The target is a bacterial toxin of the RelE/ParE family, part of a type II toxin-antitoxin system, and the binder is a nanobody. All structures and binding changes described here come from computation, not from experiment.

Target sequence: MYKITFSKNADKVLRRMPRNLALKIAKKIKELANDPHGMRNVKRLTNHPGYRFRVGDWRIVYTVNDNEFFVHVINVKTRGEVYK

Starting nanobody: EVQLVESGGGLVQAGGFLRLSCELRGSISGYPAMAWFRQAPGKEREFVAGMWYDETYAEFVKGRFTISRDNAKSTVYLQMSSLKPEDTAIYFCARQNYLGDLSREEEYTYWGRGTQVTVSS

Predicted starting complex, target first:
Amino acid sequence: MYKITFSKNADKVLRRMPRNLALKIAKKIKELANDPHGMRNVKRLTNHPGYRFRVGDWRIVYTVNDNEFFVHVINVKTRGEVYK
Amino acid sequence: EVQLVESGGGLVQAGGFLRLSCELRGSISGYPAMAWFRQAPGKEREFVAGMWYDETYAEFVKGRFTISRDNAKSTVYLQMSSLKPEDTAIYFCARQNYLGDLSREEEYTYWGRGTQVTVSS
């Protein structure tokens, strides 16, 4: 299992969202850590070195370091919070 | 620094109930994964239950224990029911720095001093 780190912003968003949604996203993040390259609904980001996967209207933006076995979650955002 | 303080242990008869508490003191950032481990006399320390946003339990728990968390109080609980003599152990609270496998002892950086649980026949 890869170790997971969170940006301050991603952590804050997860802590403040409705519990049922946070749980759903957390389970997907744990799936990601167990097999980062086996995730479904993943897109490589344009103009960024990372990826994103979707849970409903939410997008989880992350990077994978296969040499050190880390996943870093950069952002957790809705489609209404578009970052380019 | 981070300090974990367990309480709620004691002597209880088989079939009884206990609620363990673990207060996380000190400067805390983020939402760390927390867990309960236990160590019986002459045995290695073993995973009991862990929690991040979701919950993970050791197989021997079989629904008898429930981990929960009160973020406002920075406290994690282990509600124990249907206690058996083989549940007799020192119970330790632990906290991860980075999210890793909740069931693996080596993934935990901070440990409490433990609280004794004794279940008599």

The site on the target takes in the N-terminal M1 and Y2, a strand from K3 to F6, and a helical surface bearing D11, L14, R15, A22, L23, A26 and K30. The nanobody's CDR1 and CDR2 mainly face the helices, while CDR3 lies along the strand. Numbering runs sequentially along each chain and follows no antibody scheme. Every replacement is in the nanobody, and each trial is made on and compared with the working design, the best one so far.

Q: What happens with Y53->D in CDR2 and D101->G in CDR3?

A: The pair is predicted to impair binding. Y53 packs against the target's L14, A22 and A26 and hydrogen-bonds to its R15 backbone, while D101 only grazes target M1. The variant has no reliable pose. A short, charged aspartate seems ill suited to that nonpolar patch, though either replacement could be responsible.

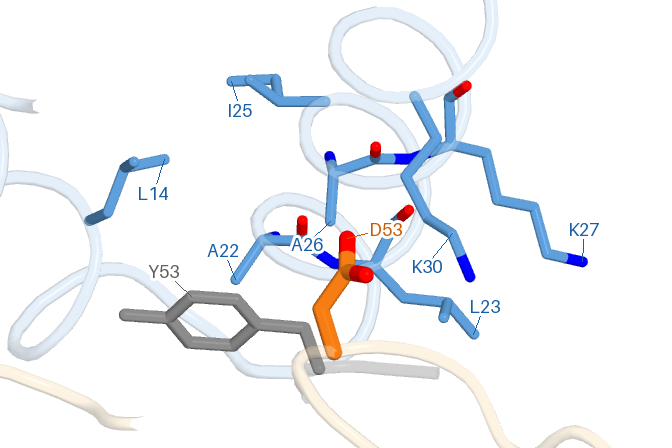
Y53->D laid onto the earlier pose near target L14, A22, A26 and K30, with the old side chain gray, the new one orange and target residues blue. Here and below, any dashes link polar atoms that lie close in one sampled model; the text counts only contacts that most of the models share.

Q: How does G30->N in CDR1 fare together with Y53->A?

A: The predicted effect is negative, and the variant cannot be placed with confidence. Binder G30 only brushes the target's D11 and R15. Alanine at 53 is nonpolar but gives up the ring and hydroxyl, which suggests that reach matters there, although N30 may share the blame.

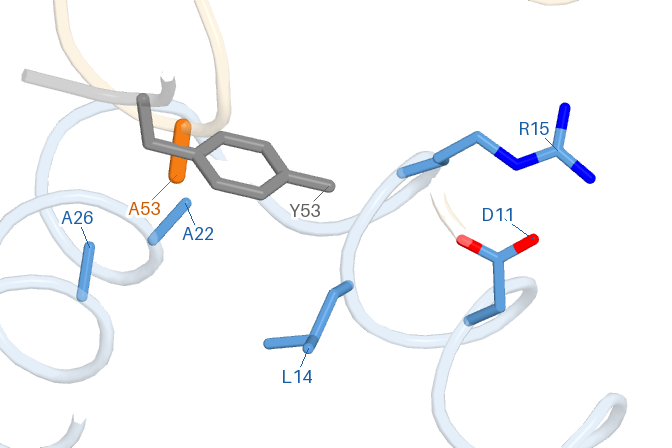
Y53->A with target D11, L14, R15, A22 and A26.

Q: What about Y31->F in CDR1 with D101->F?

A: This variant is predicted to bind more weakly. Y31 rests against target R15, and its backbone hydrogen-bonds to target D11. Phenylalanine could in principle do both, yet no dependable pose emerges. The lost hydroxyl cannot be separated here from the ring that replaces a charge at 101.

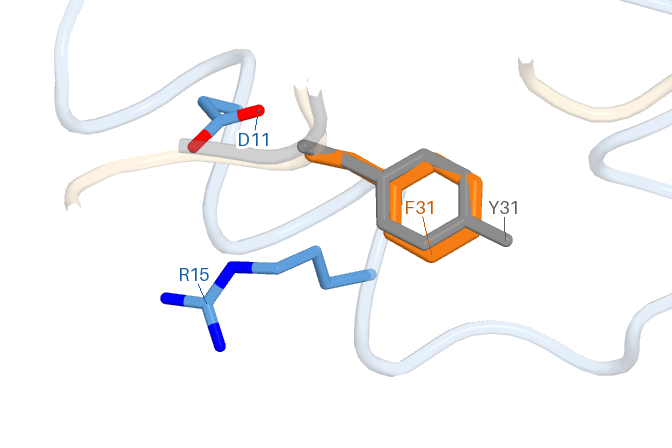
Y31->F with target D11 and R15.

Q: How does the complex respond to Y31->G with D54->S in CDR2?

A: The combination is computed to be unfavorable and leaves the pose uncertain. Glycine removes the ring that lies against target R15. Serine removes the charge with which D54 forms a salt bridge to the target K30 it packs against. Either loss could account for the result.

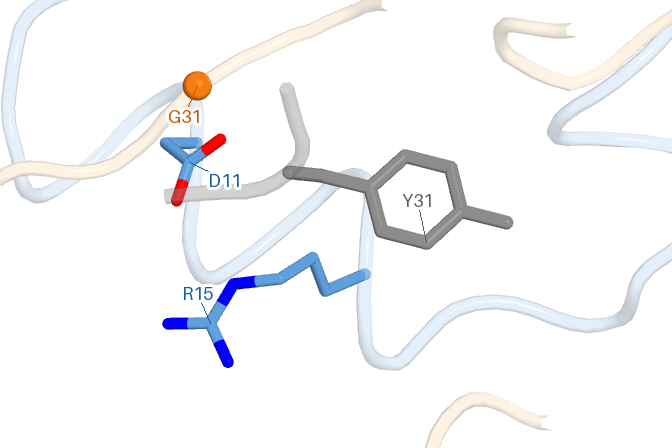
Y31->G laid onto the earlier pose beside target D11 and R15.

Q: What does I28->L in CDR1 do?

A: Predicted binding is essentially unchanged, so the starting nanobody remains the working design. Neither isomer makes lasting contact with the target. A salt bridge appears elsewhere, between binder E55 and target R19, without a clear benefit.

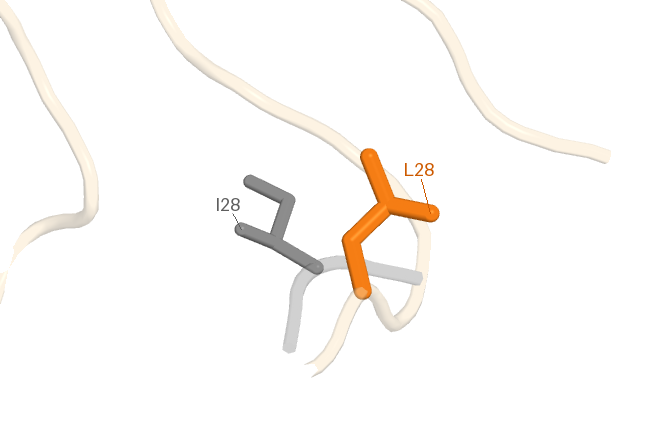
I28->L, with no target residue near enough to show.

Q: What follows from Y98->T and L99->I in CDR3?

A: The pair is predicted to stabilize the complex greatly, and both replacements enter the working design. T98 packs against target T5, as the tyrosine did. I99 keeps the packing and the backbone-to-backbone hydrogen bond with target I4, but gives up leucine's contact with target F6.

The contacts alone do not explain the gain. Threonine and isoleucine both branch at the beta carbon and favor an extended backbone, so they may prepare CDR3 to pair with the target's strand. Neither can be credited individually.

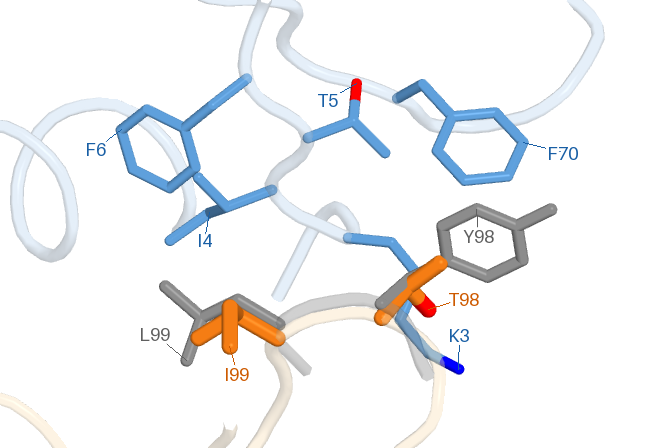
Y98->T and L99->I with target K3, I4, T5, F6 and F70.

Q: What does I28->L do on this new working design?

A: The predicted effect is neutral, and the replacement is not kept. Position 28 still has no stable contact with the target, which probably leaves little to distinguish two similar hydrophobic side chains.

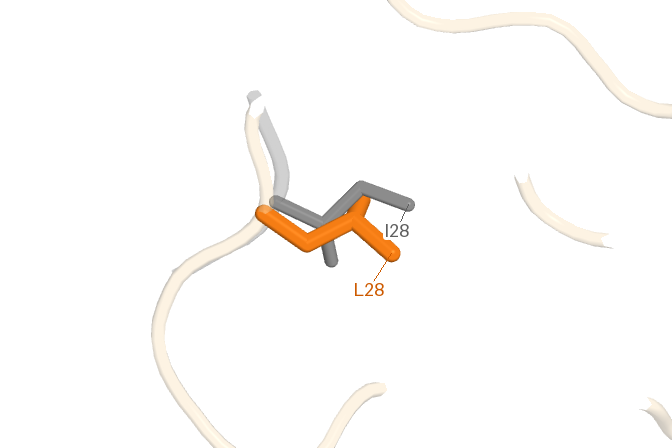
I28->L, with no target residue within drawing distance.

Q: How do I99->L and L102->P in CDR3 perform together?

A: They are predicted to destabilize the complex. L99 retains the contacts with target I4 and regains target F6, while binder T98 shifts from the target's T5 to its K3. P102, like the leucine before it, only skims target K30. Reaching F6 evidently does not guarantee a gain; lost beta branching or a proline-stiffened loop may be the cost.

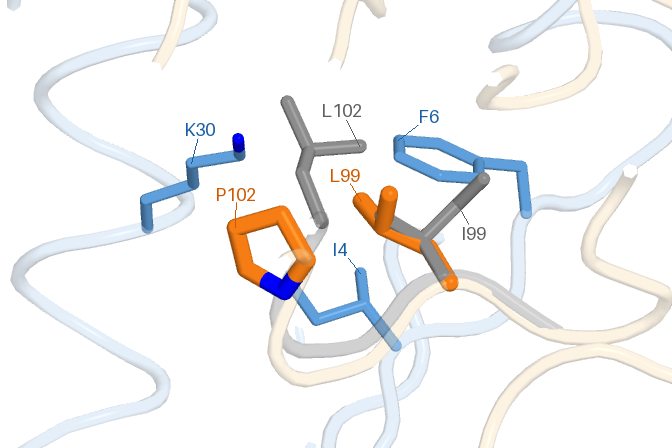
I99->L and L102->P with target I4, F6 and K30.

Q: What is the effect of E107->G in CDR3?

A: It is computed to be unfavorable. E107 forms a salt bridge with target K3, whereas glycine makes no persistent contact. Binder T98 also moves from target T5 to K3. This single replacement suggests that the charge pair is useful and may help align CDR3 on the strand.

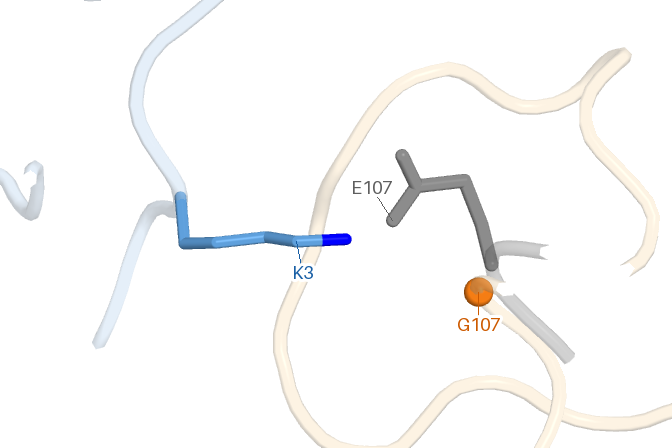
E107->G with target K3.

Q: What happens when G30->S is combined with I99->L?

A: The variant is predicted to bind more weakly. S30, like glycine, only brushes the target's D11 and R15. L99 again reaches target F6 while holding I4, and binder T98 again trades target T5 for K3. The repeated pattern points toward isoleucine as the better fit at 99, though neither leucine trial isolates it.

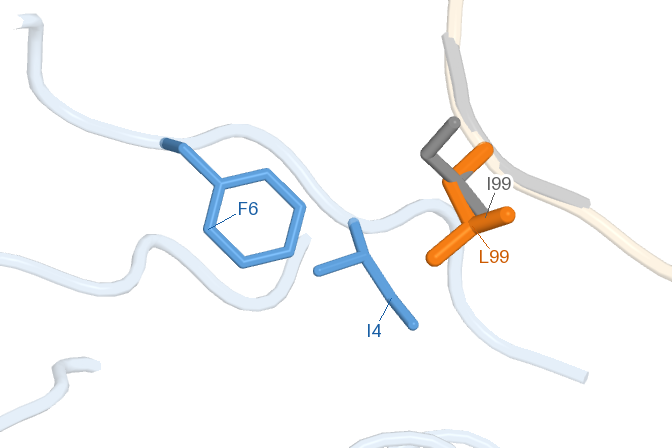
I99->L with target I4 and F6.

Q: And I99->E on its own?

A: The predicted effect is strongly negative. I99 packs against target I4 and pairs with its backbone; with glutamate, no trustworthy pose is found. A carboxylate beside the target's hydrophobic I4 and F6 would probably shed water without gaining a charged partner.

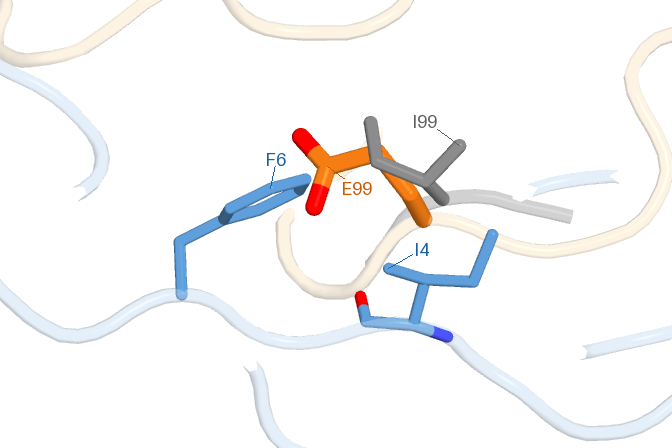
I99->E with target I4 and F6.

Q: How does G100->S in CDR3 turn out?

A: It is predicted to improve binding and joins the working design. Both residues make only glancing contact with the target's M1, K3 and K30, so the contacts offer no explanation. Serine is less flexible than glycine and may steady the backbone next to I99.

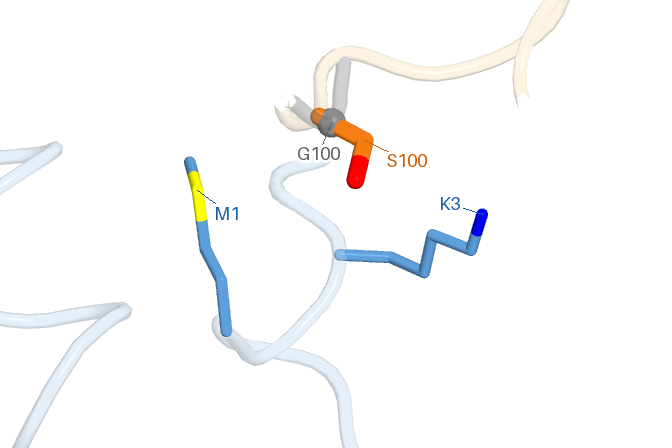
G100->S with target M1 and K3.

Q: What comes of I28->L with L102->Y?

A: Computed binding stays about the same, and neither replacement is kept. L28 remains out of contact. Y102 hydrogen-bonds to target K30, which leucine only grazed. A hydrogen bond to an exposed lysine competes with water, which may be why it adds so little.

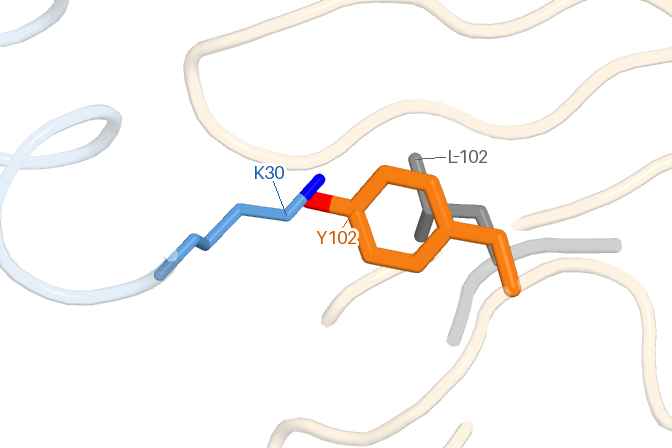
L102->Y with target K30.

Q: What about I28->L with Q96->M in CDR3?

A: This pair is predicted to impair binding. Neither position holds a contact with the target before or after, but binder Y53 loses its hydrogen bond to the target's R15 backbone. Since I28->L alone has been neutral, M96 is the likelier cause, perhaps by disturbing how the loops support one another.

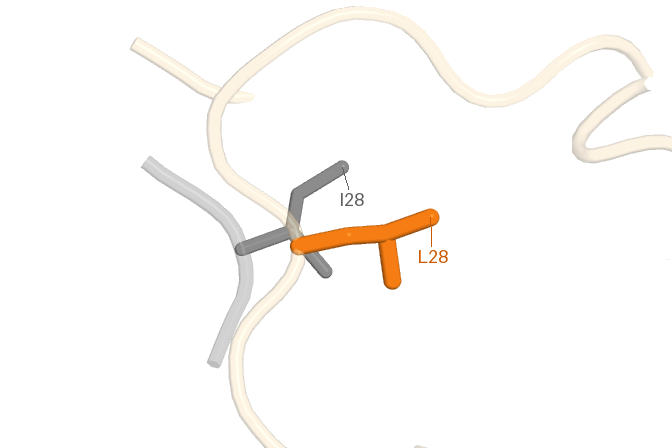
I28->L, with no target residue close enough to appear.

Q: How does I28->L fare with G30->T?

A: The pair is computed to be favorable, and both replacements are carried forward. L28 still makes no steady contact. Where glycine only brushed the target's D11 and R15, T30 forms a hydrogen bond to R15 through its own backbone. Given the earlier neutral results at 28, threonine probably supplies the gain, perhaps by shaping CDR1 for a bond that S30 did not make. It is not tested alone, however.

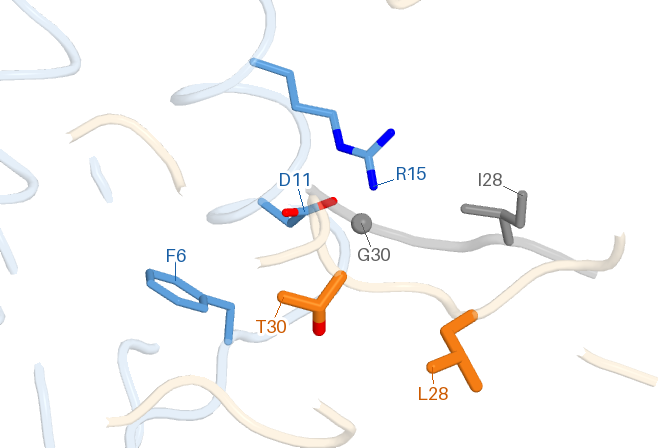
G30->T and I28->L with target F6, D11 and R15.

Q: What does T30->P do?

A: It is predicted to destabilize the complex severely. The backbone hydrogen bond to target R15 disappears, and P30 packs against target D11 instead. Glycine also lacked that bond, so proline's ring may do further harm by forcing an unsuitable shape on CDR1.

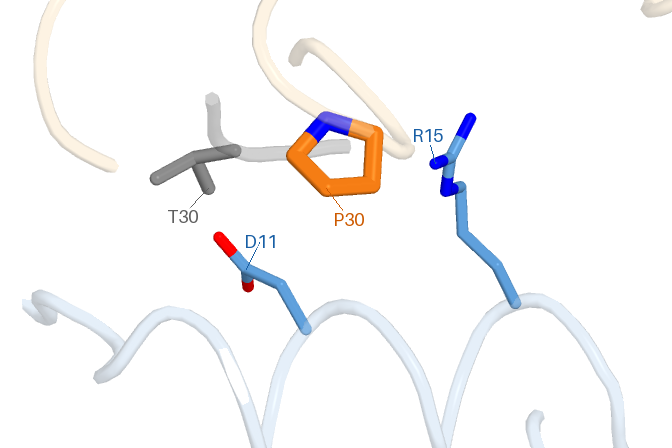
T30->P with target D11 and R15, the old binder laid onto the new pose.

Q: What is the result of D101->F alone?

A: The variant is predicted to bind far more weakly and has no credible pose. The faint contact between D101 and target M1 does not explain so large an effect. Aspartate may support the loop's shape or suit the nearby positive charges of the target. The result also means that the earlier trial pairing this replacement with Y31->F says little about the hydroxyl of Y31.

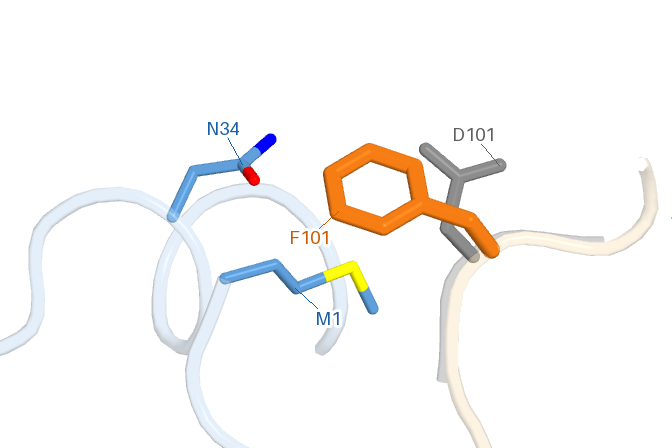
D101->F with target M1 and N34.

The best design overall carries I28->L, G30->T, Y98->T, L99->I and G100->S. It is predicted to bind far more tightly than the starting nanobody, with moderate confidence in the modelled interface.

Final nanobody: EVQLVESGGGLVQAGGFLRLSCELRGSLSTYPAMAWFRQAPGKEREFVAGMWYDETYAEFVKGRFTISRDNAKSTVYLQMSSLKPEDTAIYFCARQNTISDLSREEEYTYWGRGTQVTVSS

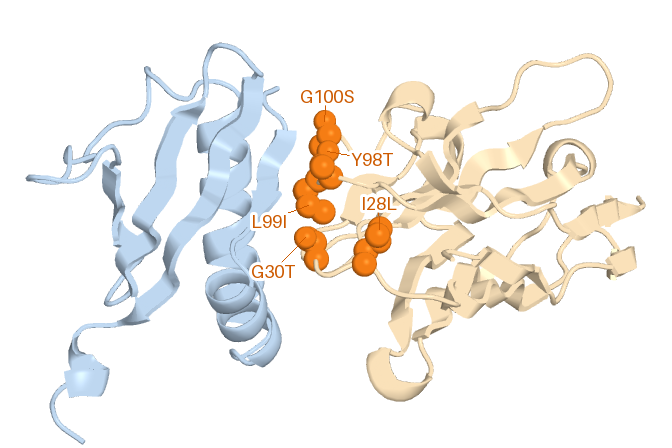
The final complex, with the target pale blue, the binder pale orange and the side chains that differ from the start as orange spheres.

Along the target's strand, the predictions favor beta-branched binder residues: T98 against T5, and the hydrophobic I99 against I4, with their backbones hydrogen-bonded. They also favor serine over glycine at binder position 100 and an acidic residue at 107 to meet target K3.

On the helices, the favored design uses the backbones of T30 and Y31 to bond with the target's R15 and D11, respectively. Its aromatic side chains cover the surface: Y31 on target R15, W52 on target F6, A26 and K30, and Y53 on target L14, A22 and A26. Binder D54 supplies the negative charge for target K30. Support for keeping these aromatics and D54 is less direct, since W52 is never replaced and the others change only in paired trials.

In the binder, the predictions argue against glutamate at 99, proline at 30, phenylalanine at 101 and glycine at 107, and more tentatively against leucine at 99 and methionine at 96. An extra contact does not by itself promise tighter predicted binding, and residues that hardly meet the target can still matter, probably by holding the loops in shape.